# A nanobody against ribosome-binding factor A

A leucine on a loop of ribosome-binding factor A, from Gammaproteobacteria, offers a hydrophobic foothold to a 126-residue nanobody.

Target sequence: MPRDYPRTRRVGEQIQRELAMLVREQIKDPRLGMTTVSAVQVSRDFSHAKVYVTVLGEPEVQRQSLQVLRRAAGFLRHELGRRMLIRTVPELHFVYDESIERGSRLSDLIEQAVTEDKARHRD

Starting nanobody: EVQLVESGGGLVQPGGSLRLSCAASGRTFSLYIMAWYRQAPGKGRELVAGIWSDGSTAYADSVKGRFTISRDNAKNTLYLQMNSLRPEDTAVYYCAARWDPSAGHGYPGGGGKVYWGQGTLVTVSS

Co-folded model of the target and the binder:
């Protein structure tokens, strides 16, 4: 890596990967649409994590999926703790990723941005 | 812009099988979430099956165990293998695509756009 990352960012990226698997594998509610964990932002004291999601589908499917995830937050936090070696497992707060309409990610401020040339894969 | 063209629909007896195809053009297919939706007469459009860019899949409960979604990134083609078909599977089936934010590349403005095909009719009738 070209430079050191903050620990909150490294933990957030690991949580993102683990939650993606947990949501796909462990949430059996049929109201849950195709949900993608697009980013996780961990608080400085690691007590809270804001989990940004997108859902493929109409607005009602998006709303229902978010409700399902929020009801499952405690279960997911517990399962996350079983998969990760961290001292404090943060409380999970699911929010819809509004940046999908703007084509940006919350992590752009810290990490290398995907250039428009590369993002379109013209080569 | 992505163009999607479905094929493979038709009339089939209960218990039969069909394979739907969706040919994608215009963009790199491998970084998209792909999905099959269906719309029965008088009903809203519902998700049947989806596949993320990393190959992970999801299925509606009503088709689980009977339908299989797959993708061939080299051919830019999405498939739906439908087995043990029932009359309630009768619908117009649509292919859909949207940029996959989990691919780790971020996306430019408009990356939330969903592309749809024109649909292919599947009729399951004795």
């Amino acid at each position: 890596m070209p430079r050191d990352y903050p620990r909150t960012r490294r933990v957030g990226e690991q949580i993102q990967r683990e939650l993606a698997m947990l949501v796909r594998e462990q949430i059996k509610d049929p109201r849950l649409g195709m949900t993608t964990v697009s980013a996780v932002q961990v608080s400085r004291d690691f007590s809270h994590a804001k989990v940004y999601v997108t859902v493929l589908g109409e607005p009602e499917v998006q709303r229902q999926s978010l409700q399902v995830l929020r009801r499952a937050a405690g279960f997911l936090r517990h399962e996350l703790g079983r998969r990760m070696l961290i001292r404090t497992v943060p409380e999970l707060h699911f929010v819809y990723d509004e940046s999908i309409e703007r084509g940006s990610r919350l992590s752009d401020l810290i990490e290398q941005a995907v250039t428009e040339d590369k993002a379109r894969h013209r080569d | 812009e992505v163009q999607l063209v479905e094929s493979g629909g038709g009339l089939v007896q209960p218990g039969g099988s069909l394979r739907l195809s969706c040919a994608a053009s215009g963009r790199t297919f491998s970084l998209y979430i792909m999905a099959w939706y269906r719309q029965a007469p008088g009903k809203g459009r519902e998700l049947v099956a989806g596949i993320w860019s990393d190959g992970s899949t999801a299925y509606a409960d009503s088709v689980k165990g009977r339908f299989t979604i797959s993708r061939d990134n080299a051919k830019n083609t999405l498939y739906l293998q439908m087995n043990s078909l029932r009359p309630e599977d009768t619908a117009v089936y649509y292919c859909a695509a949207r940029w996959d934010p989990s691919a780790g590349h971020g996306y430019p403005g408009g990356g939330g756009k969903v592309y749809w095909g024109q649909g292919t009719l599947v009729t399951v009738s004795s």

Every structure and binding outcome here comes from computation rather than measurement. Numbering runs sequentially along each chain, without an antibody scheme.

That leucine, target Leu56, initially meets binder Tyr37, Arg98 and Val114, while the nanobody's CDR2 loop covers target Arg24 and Met34. Each trial makes swaps in the parent sequence, meaning the best binder design so far.

## CDR2 and the neighboring loops

Binder Trp52 rests against target Arg24 and Met34 and hydrogen-bonds to Thr36. Which binds more strongly, p.Trp52Gln or the parent sequence? The parent sequence, by a wide predicted margin. The variant has no reliable pose, probably because glutamine cannot replace the broad indole surface.

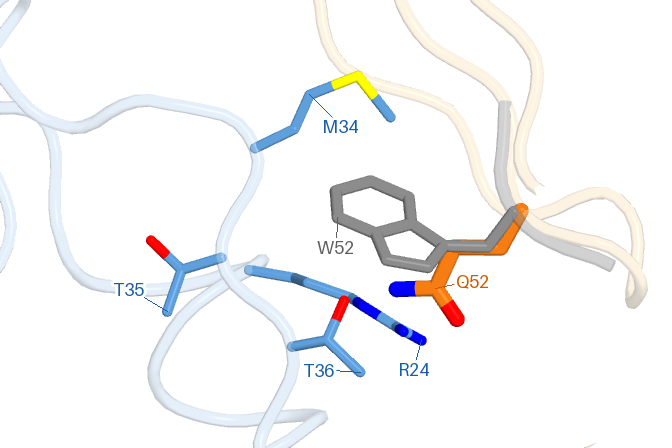
The p.Trp52Gln swap on the parent's pose, with the old side chain gray, the new one orange, and target Arg24, Met34, Thr35 and Thr36 blue. In every panel, a dashed line is a polar contact in that particular model; only those that persist from model to model count as bonds in the text.

Binder Trp99 and Pro108 make no steady target contact. Does p.Trp99Arg with p.Pro108Ser give a stronger binder? No, it is predicted to bind about as well, and the parent sequence stays. Arg99 forms a salt bridge with target Glu111 in a shifted pose, but binder Tyr107 leaves target Ile100, perhaps offsetting the gain.

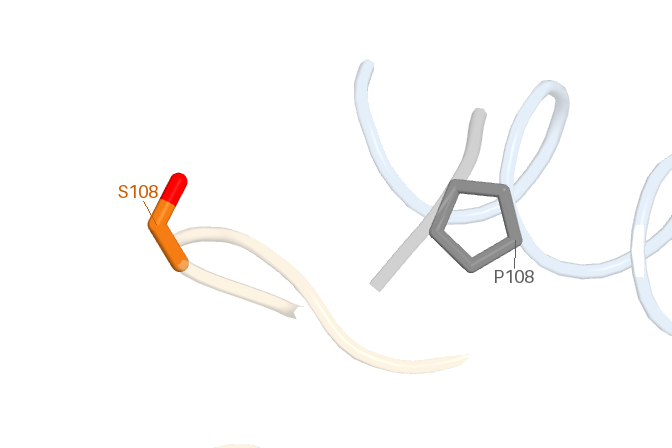
The p.Pro108Ser swap, with the parent laid onto the new pose and no target residue near enough to draw.

Would p.Trp99Arg and p.Pro108Ser mature affinity if joined by p.Lys113Arg, at another position lacking steady contact? No, computed affinity stays flat, and none is kept. Ser108 grazes target Ser107, but neither new arginine engages the target.

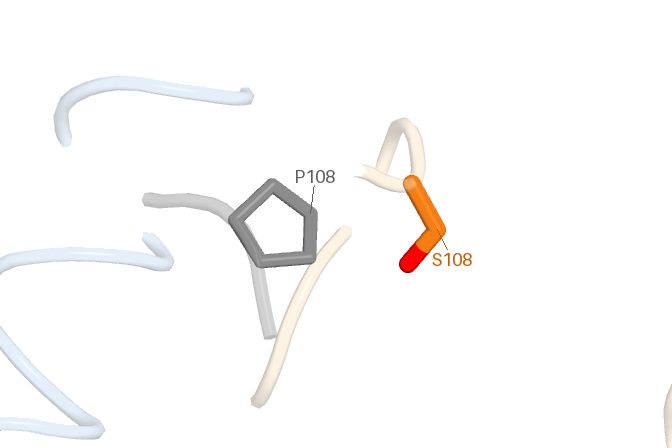
The p.Pro108Ser swap, with the parent overlaid on this variant's pose and no target residue within drawing range.

Binder Asp100 brushes target Thr36, Gly104 has no steady partner, and Val114 leans on target Leu56. How does the combination of p.Asp100Leu, p.Gly104Lys and p.Val114Leu rank against the parent sequence? They look equivalent in the prediction, so the parent stays. Leu100 meets target Thr36, and Leu114 covers Leu56 and Gly57. The pose shifts and binder Arg98 loses its hydrogen bond to target Thr54, which may cancel the added packing.

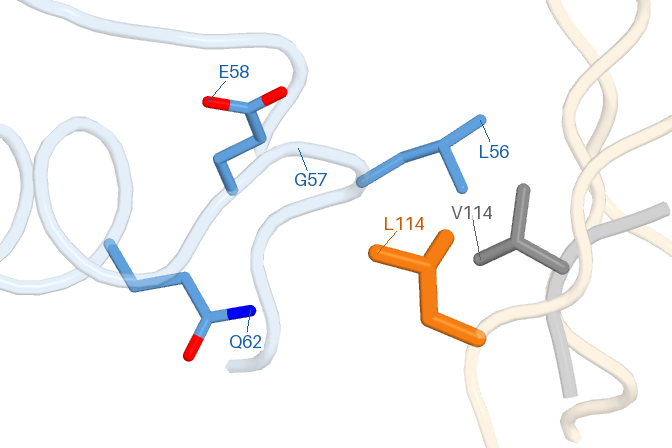
The p.Val114Leu swap beside target Leu56, Gly57, Glu58 and Gln62.

Binder Leu31 has no lasting contact, whereas Trp52 lies on target Arg24 and Met34. Is the variant with p.Leu31Glu and p.Trp52Leu stronger? No, it is predicted to be far weaker. No dependable pose emerges. Glu31 may contribute, but the earlier glutamine result suggests that losing the aromatic ring is the main cost.

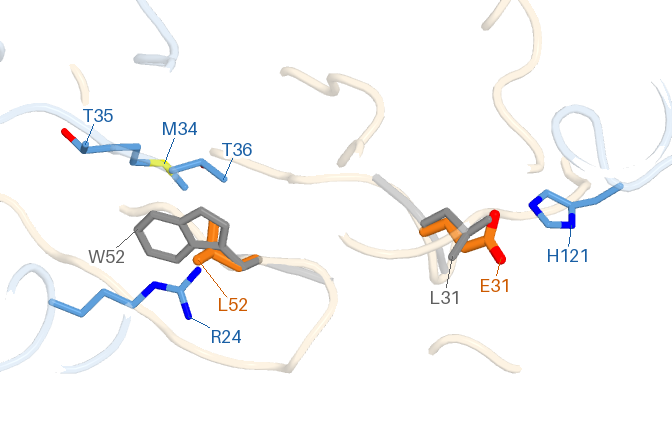
The p.Trp52Leu and p.Leu31Glu swaps on the parent's pose, with target Arg24, Met34, Thr35, Thr36 and His121.

## The middle of CDR3

Binder Gly106 makes no steady target contact. Would p.Gly106Pro count as affinity maturation? No, modelled affinity is about level, and glycine stays. Proline finds no partner either, and the loop seems to tolerate its rigidity.

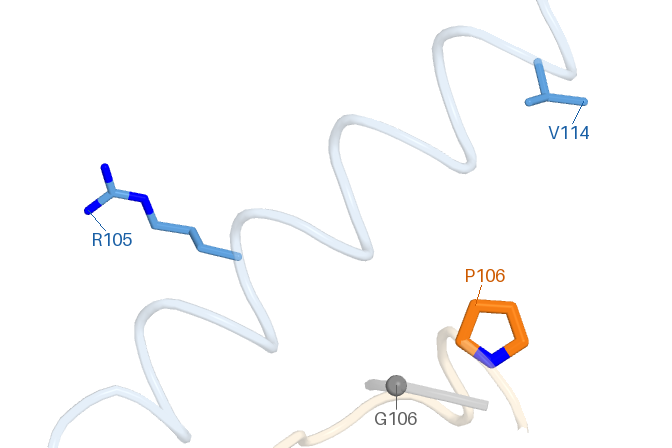
The p.Gly106Pro swap with target Arg105 and Val114.

Binder Ser102 only skims target Thr36. Which binds more strongly, p.Ser102Asp or the parent sequence? The parent sequence is predicted to be far stronger. The variant cannot be placed confidently, so contacts offer no explanation. One possibility is the cost of partly burying a carboxylate.

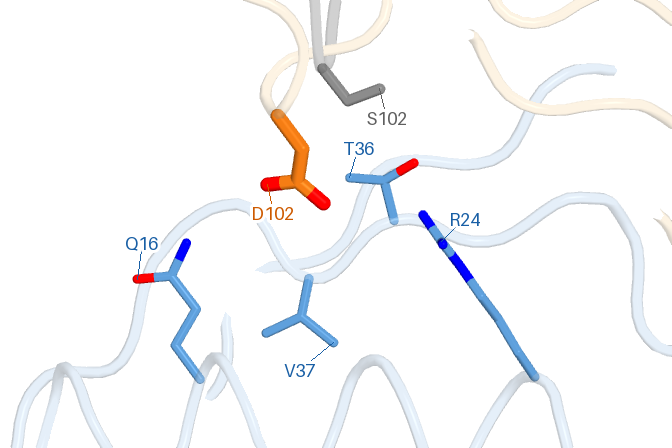
The p.Ser102Asp swap with target Gln16, Arg24, Thr36 and Val37.

## Around target Leu56

Binder Ile51 grazes target Met34, while Arg98 hydrogen-bonds to target Thr54 and lies against Leu56. Does p.Ile51Phe with p.Arg98Gln make a stronger binder? Yes, it is predicted to be stronger, and both swaps enter the parent sequence. Phe51 still only grazes Met34, and Gln98 stays against Leu56. In a shifted pose, binder Ile33, Ala35 and Tyr37 gain packing on target Thr36, Leu56 and Gly57, respectively. A shorter, neutral residue at 98 may let the surfaces settle together, though neither swap is tested alone.

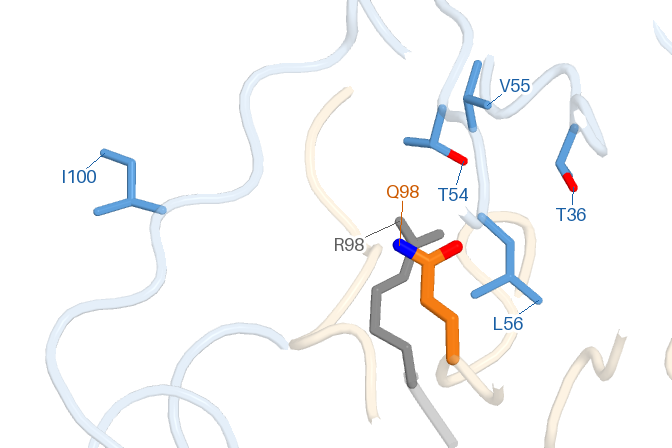
The p.Arg98Gln swap among target Thr36, Thr54, Val55, Leu56 and Ile100.

The binder's own Met34 lightly touches target Met34 and Leu56, and its Ala96 and Gln98 sit against Leu56. Would p.Met34Ile, p.Ala96Met and p.Gln98Leu together mature affinity? No, predicted affinity erodes sharply. Ile34 has no steady contact, Met96 reaches target Leu56 and Gly57, and Leu98 spans Thr54 to Leu56. However, binder Ala35 leaves Leu56 and Trp52 loses its bond to target Thr36. Extra bulk may displace the binder, but no single swap can be blamed.

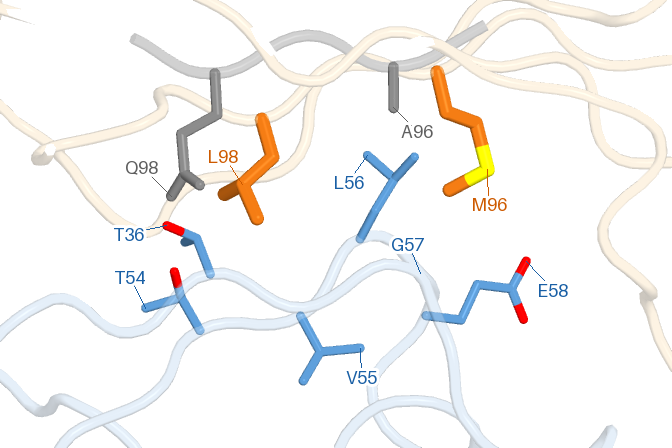
The p.Gln98Leu and p.Ala96Met swaps with target Thr36 and Thr54 through Glu58.

Binder Val114 rests on target Leu56. How does p.Val114Thr rank against the parent sequence? The variant appears stronger in the prediction and becomes the new parent. Thr114 touches Leu56 and Gly57 and hydrogen-bonds to the Gly57 backbone. Threonine keeps valine's branched shape while offering a hydroxyl, which plausibly outweighs losses elsewhere, including the bond from binder Trp52 to target Thr36.

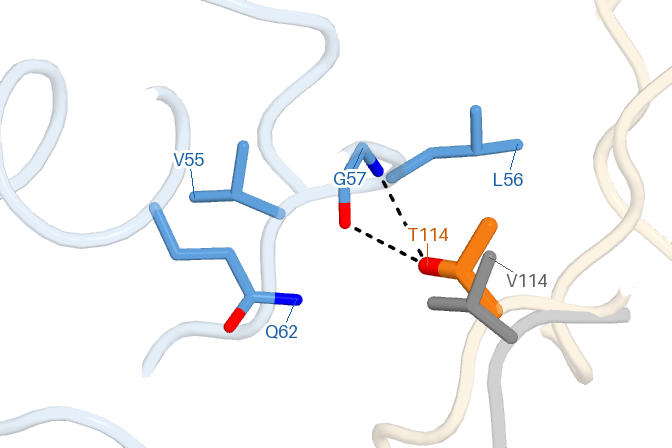
The p.Val114Thr swap, with the parent laid onto the new pose, near target Val55, Leu56, Gly57 and Gln62.

## CDR1 and the length of CDR3

Binder Gly106 still lacks a steady partner. Is p.Gly106Asp a stronger binder? No, it is predicted to be weaker and is dropped. Asp106 gains no contact, the pose moves, and binder Arg45 leaves target Glu58. Repulsion from target Asp108 and Glu111 is possible, though no direct contact shows it.

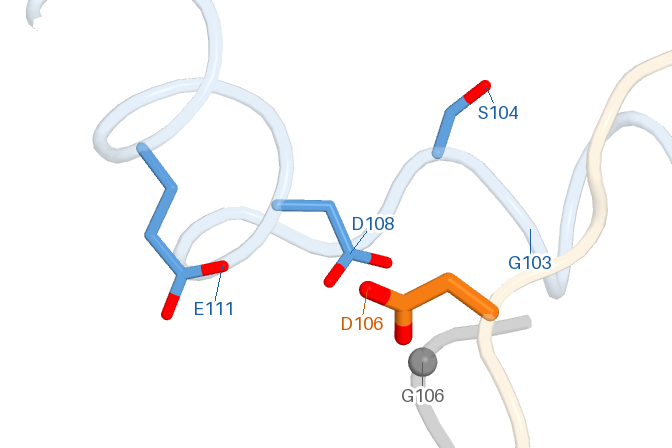
The p.Gly106Asp swap with target Gly103, Ser104, Asp108 and Glu111.

Binder Ile33 now touches target Thr36 and Leu56, and Thr114 bonds to target Gly57. Would p.Ile33Met with p.Thr114Phe mature affinity? No, computed affinity falls, and neither is kept. In a shifted pose, Met33 meets target Met34, Phe114 retains packing without the hydrogen bond, and binder Ala35 and Tyr37 lose their packing against Leu56. Either new side chain may disturb the fit around that leucine.

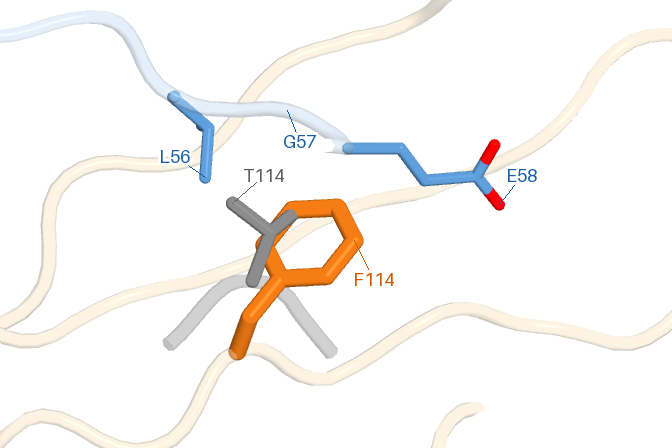
The p.Thr114Phe swap, with the parent laid onto the new pose, beside target Leu56, Gly57 and Glu58.

Binder Thr28, Leu31 and Pro108 all lack steady target contacts. Which is stronger, the parent sequence or a variant with p.Thr28Gly, p.Leu31Asn and p.Pro108Gly? The prediction favors the variant, and all three swaps carry forward. The pose shifts, but none of the new residues engages the target, so contacts do not explain the gain. The glycines may give the loops more freedom to settle.

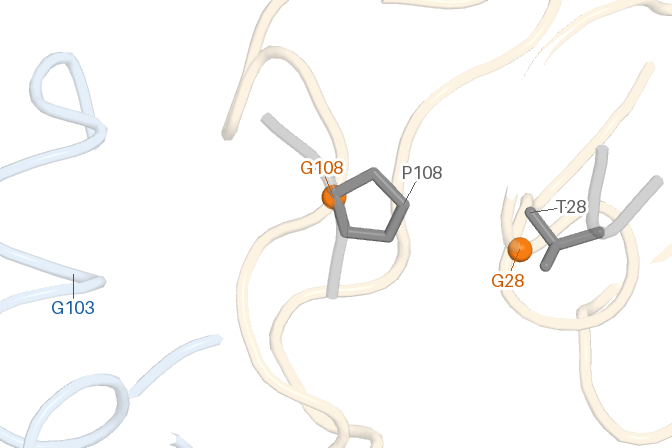
The p.Pro108Gly and p.Thr28Gly swaps with target Gly103.

Binder Gly106 remains without a partner, while Thr114 holds target Leu56 and Gly57. Does p.Gly106Ala with p.Thr114Val strengthen binding? No, predicted binding weakens, and the parent sequence stands. Ala106 makes no steady contact, and Val114 keeps only Leu56. Hydrogen bonds from binder Gln98 to target Thr54 and binder Gly112 to target Tyr96 also disappear. This fits a useful role for the threonine hydroxyl, although alanine may share the cost.

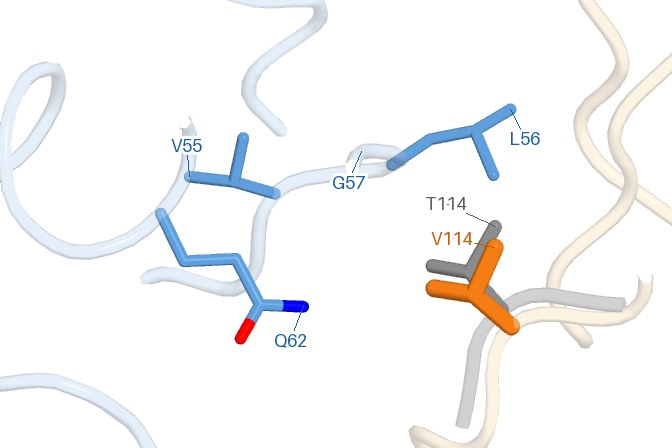
The p.Thr114Val swap, with the parent laid onto the new pose, near target Val55, Leu56, Gly57 and Gln62.

Binder His105 has no steady contact, and Tyr107 lies against target Ser107. Would p.His105Pro with p.Tyr107Gly mature affinity? No, expected affinity stays flat, and neither is adopted. Neither new residue holds the target, suggesting that the tyrosine contact contributes little.

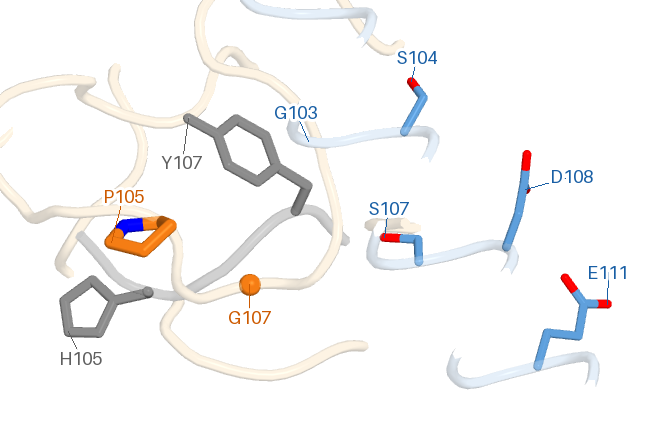
The p.Tyr107Gly and p.His105Pro swaps with target Gly103, Ser104, Ser107, Asp108 and Glu111.

## The whole interface

The best design carries p.Thr28Gly, p.Leu31Asn, p.Ile51Phe, p.Arg98Gln, p.Pro108Gly and p.Val114Thr. Its interface is confidently modelled, and its predicted binding is far better than the starting nanobody's.

Final nanobody: EVQLVESGGGLVQPGGSLRLSCAASGRGFSNYIMAWYRQAPGKGRELVAGFWSDGSTAYADSVKGRFTISRDNAKNTLYLQMNSLRPEDTAVYYCAAQWDPSAGHGYGGGGGKTYWGQGTLVTVSS

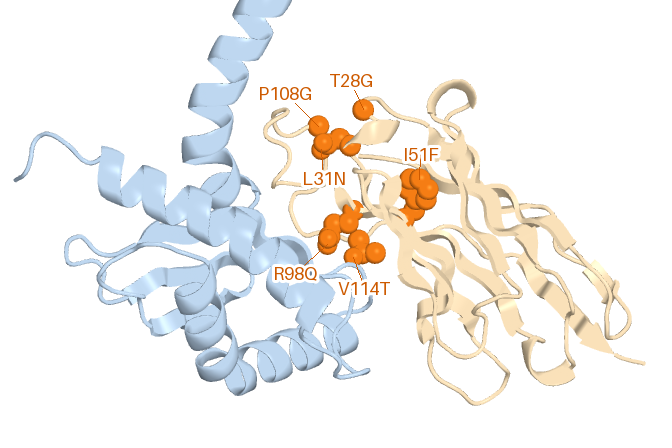
The final complex, with the target pale blue, the binder pale orange, and side chains that differ from the start as orange spheres.

The predictions favor a close fit around target Leu56, supplied by binder Ile33, Ala35 and Tyr37 and edged with neutral hydrogen-bonding groups. Glutamine at binder position 98 reaches target Thr54 and the Val55 backbone, while a compact threonine at 114 reaches the Gly57 backbone. At target Arg24 and Met34, they favor the large aromatic Trp52, with binder Asp54 and Ser56 as polar partners for the arginine and Leu47 against the methionine.

They disfavor shrinking Trp52, placing aspartate at binder position 102 or 106, and combinations that trade the polar contacts around Leu56 for hydrophobic bulk.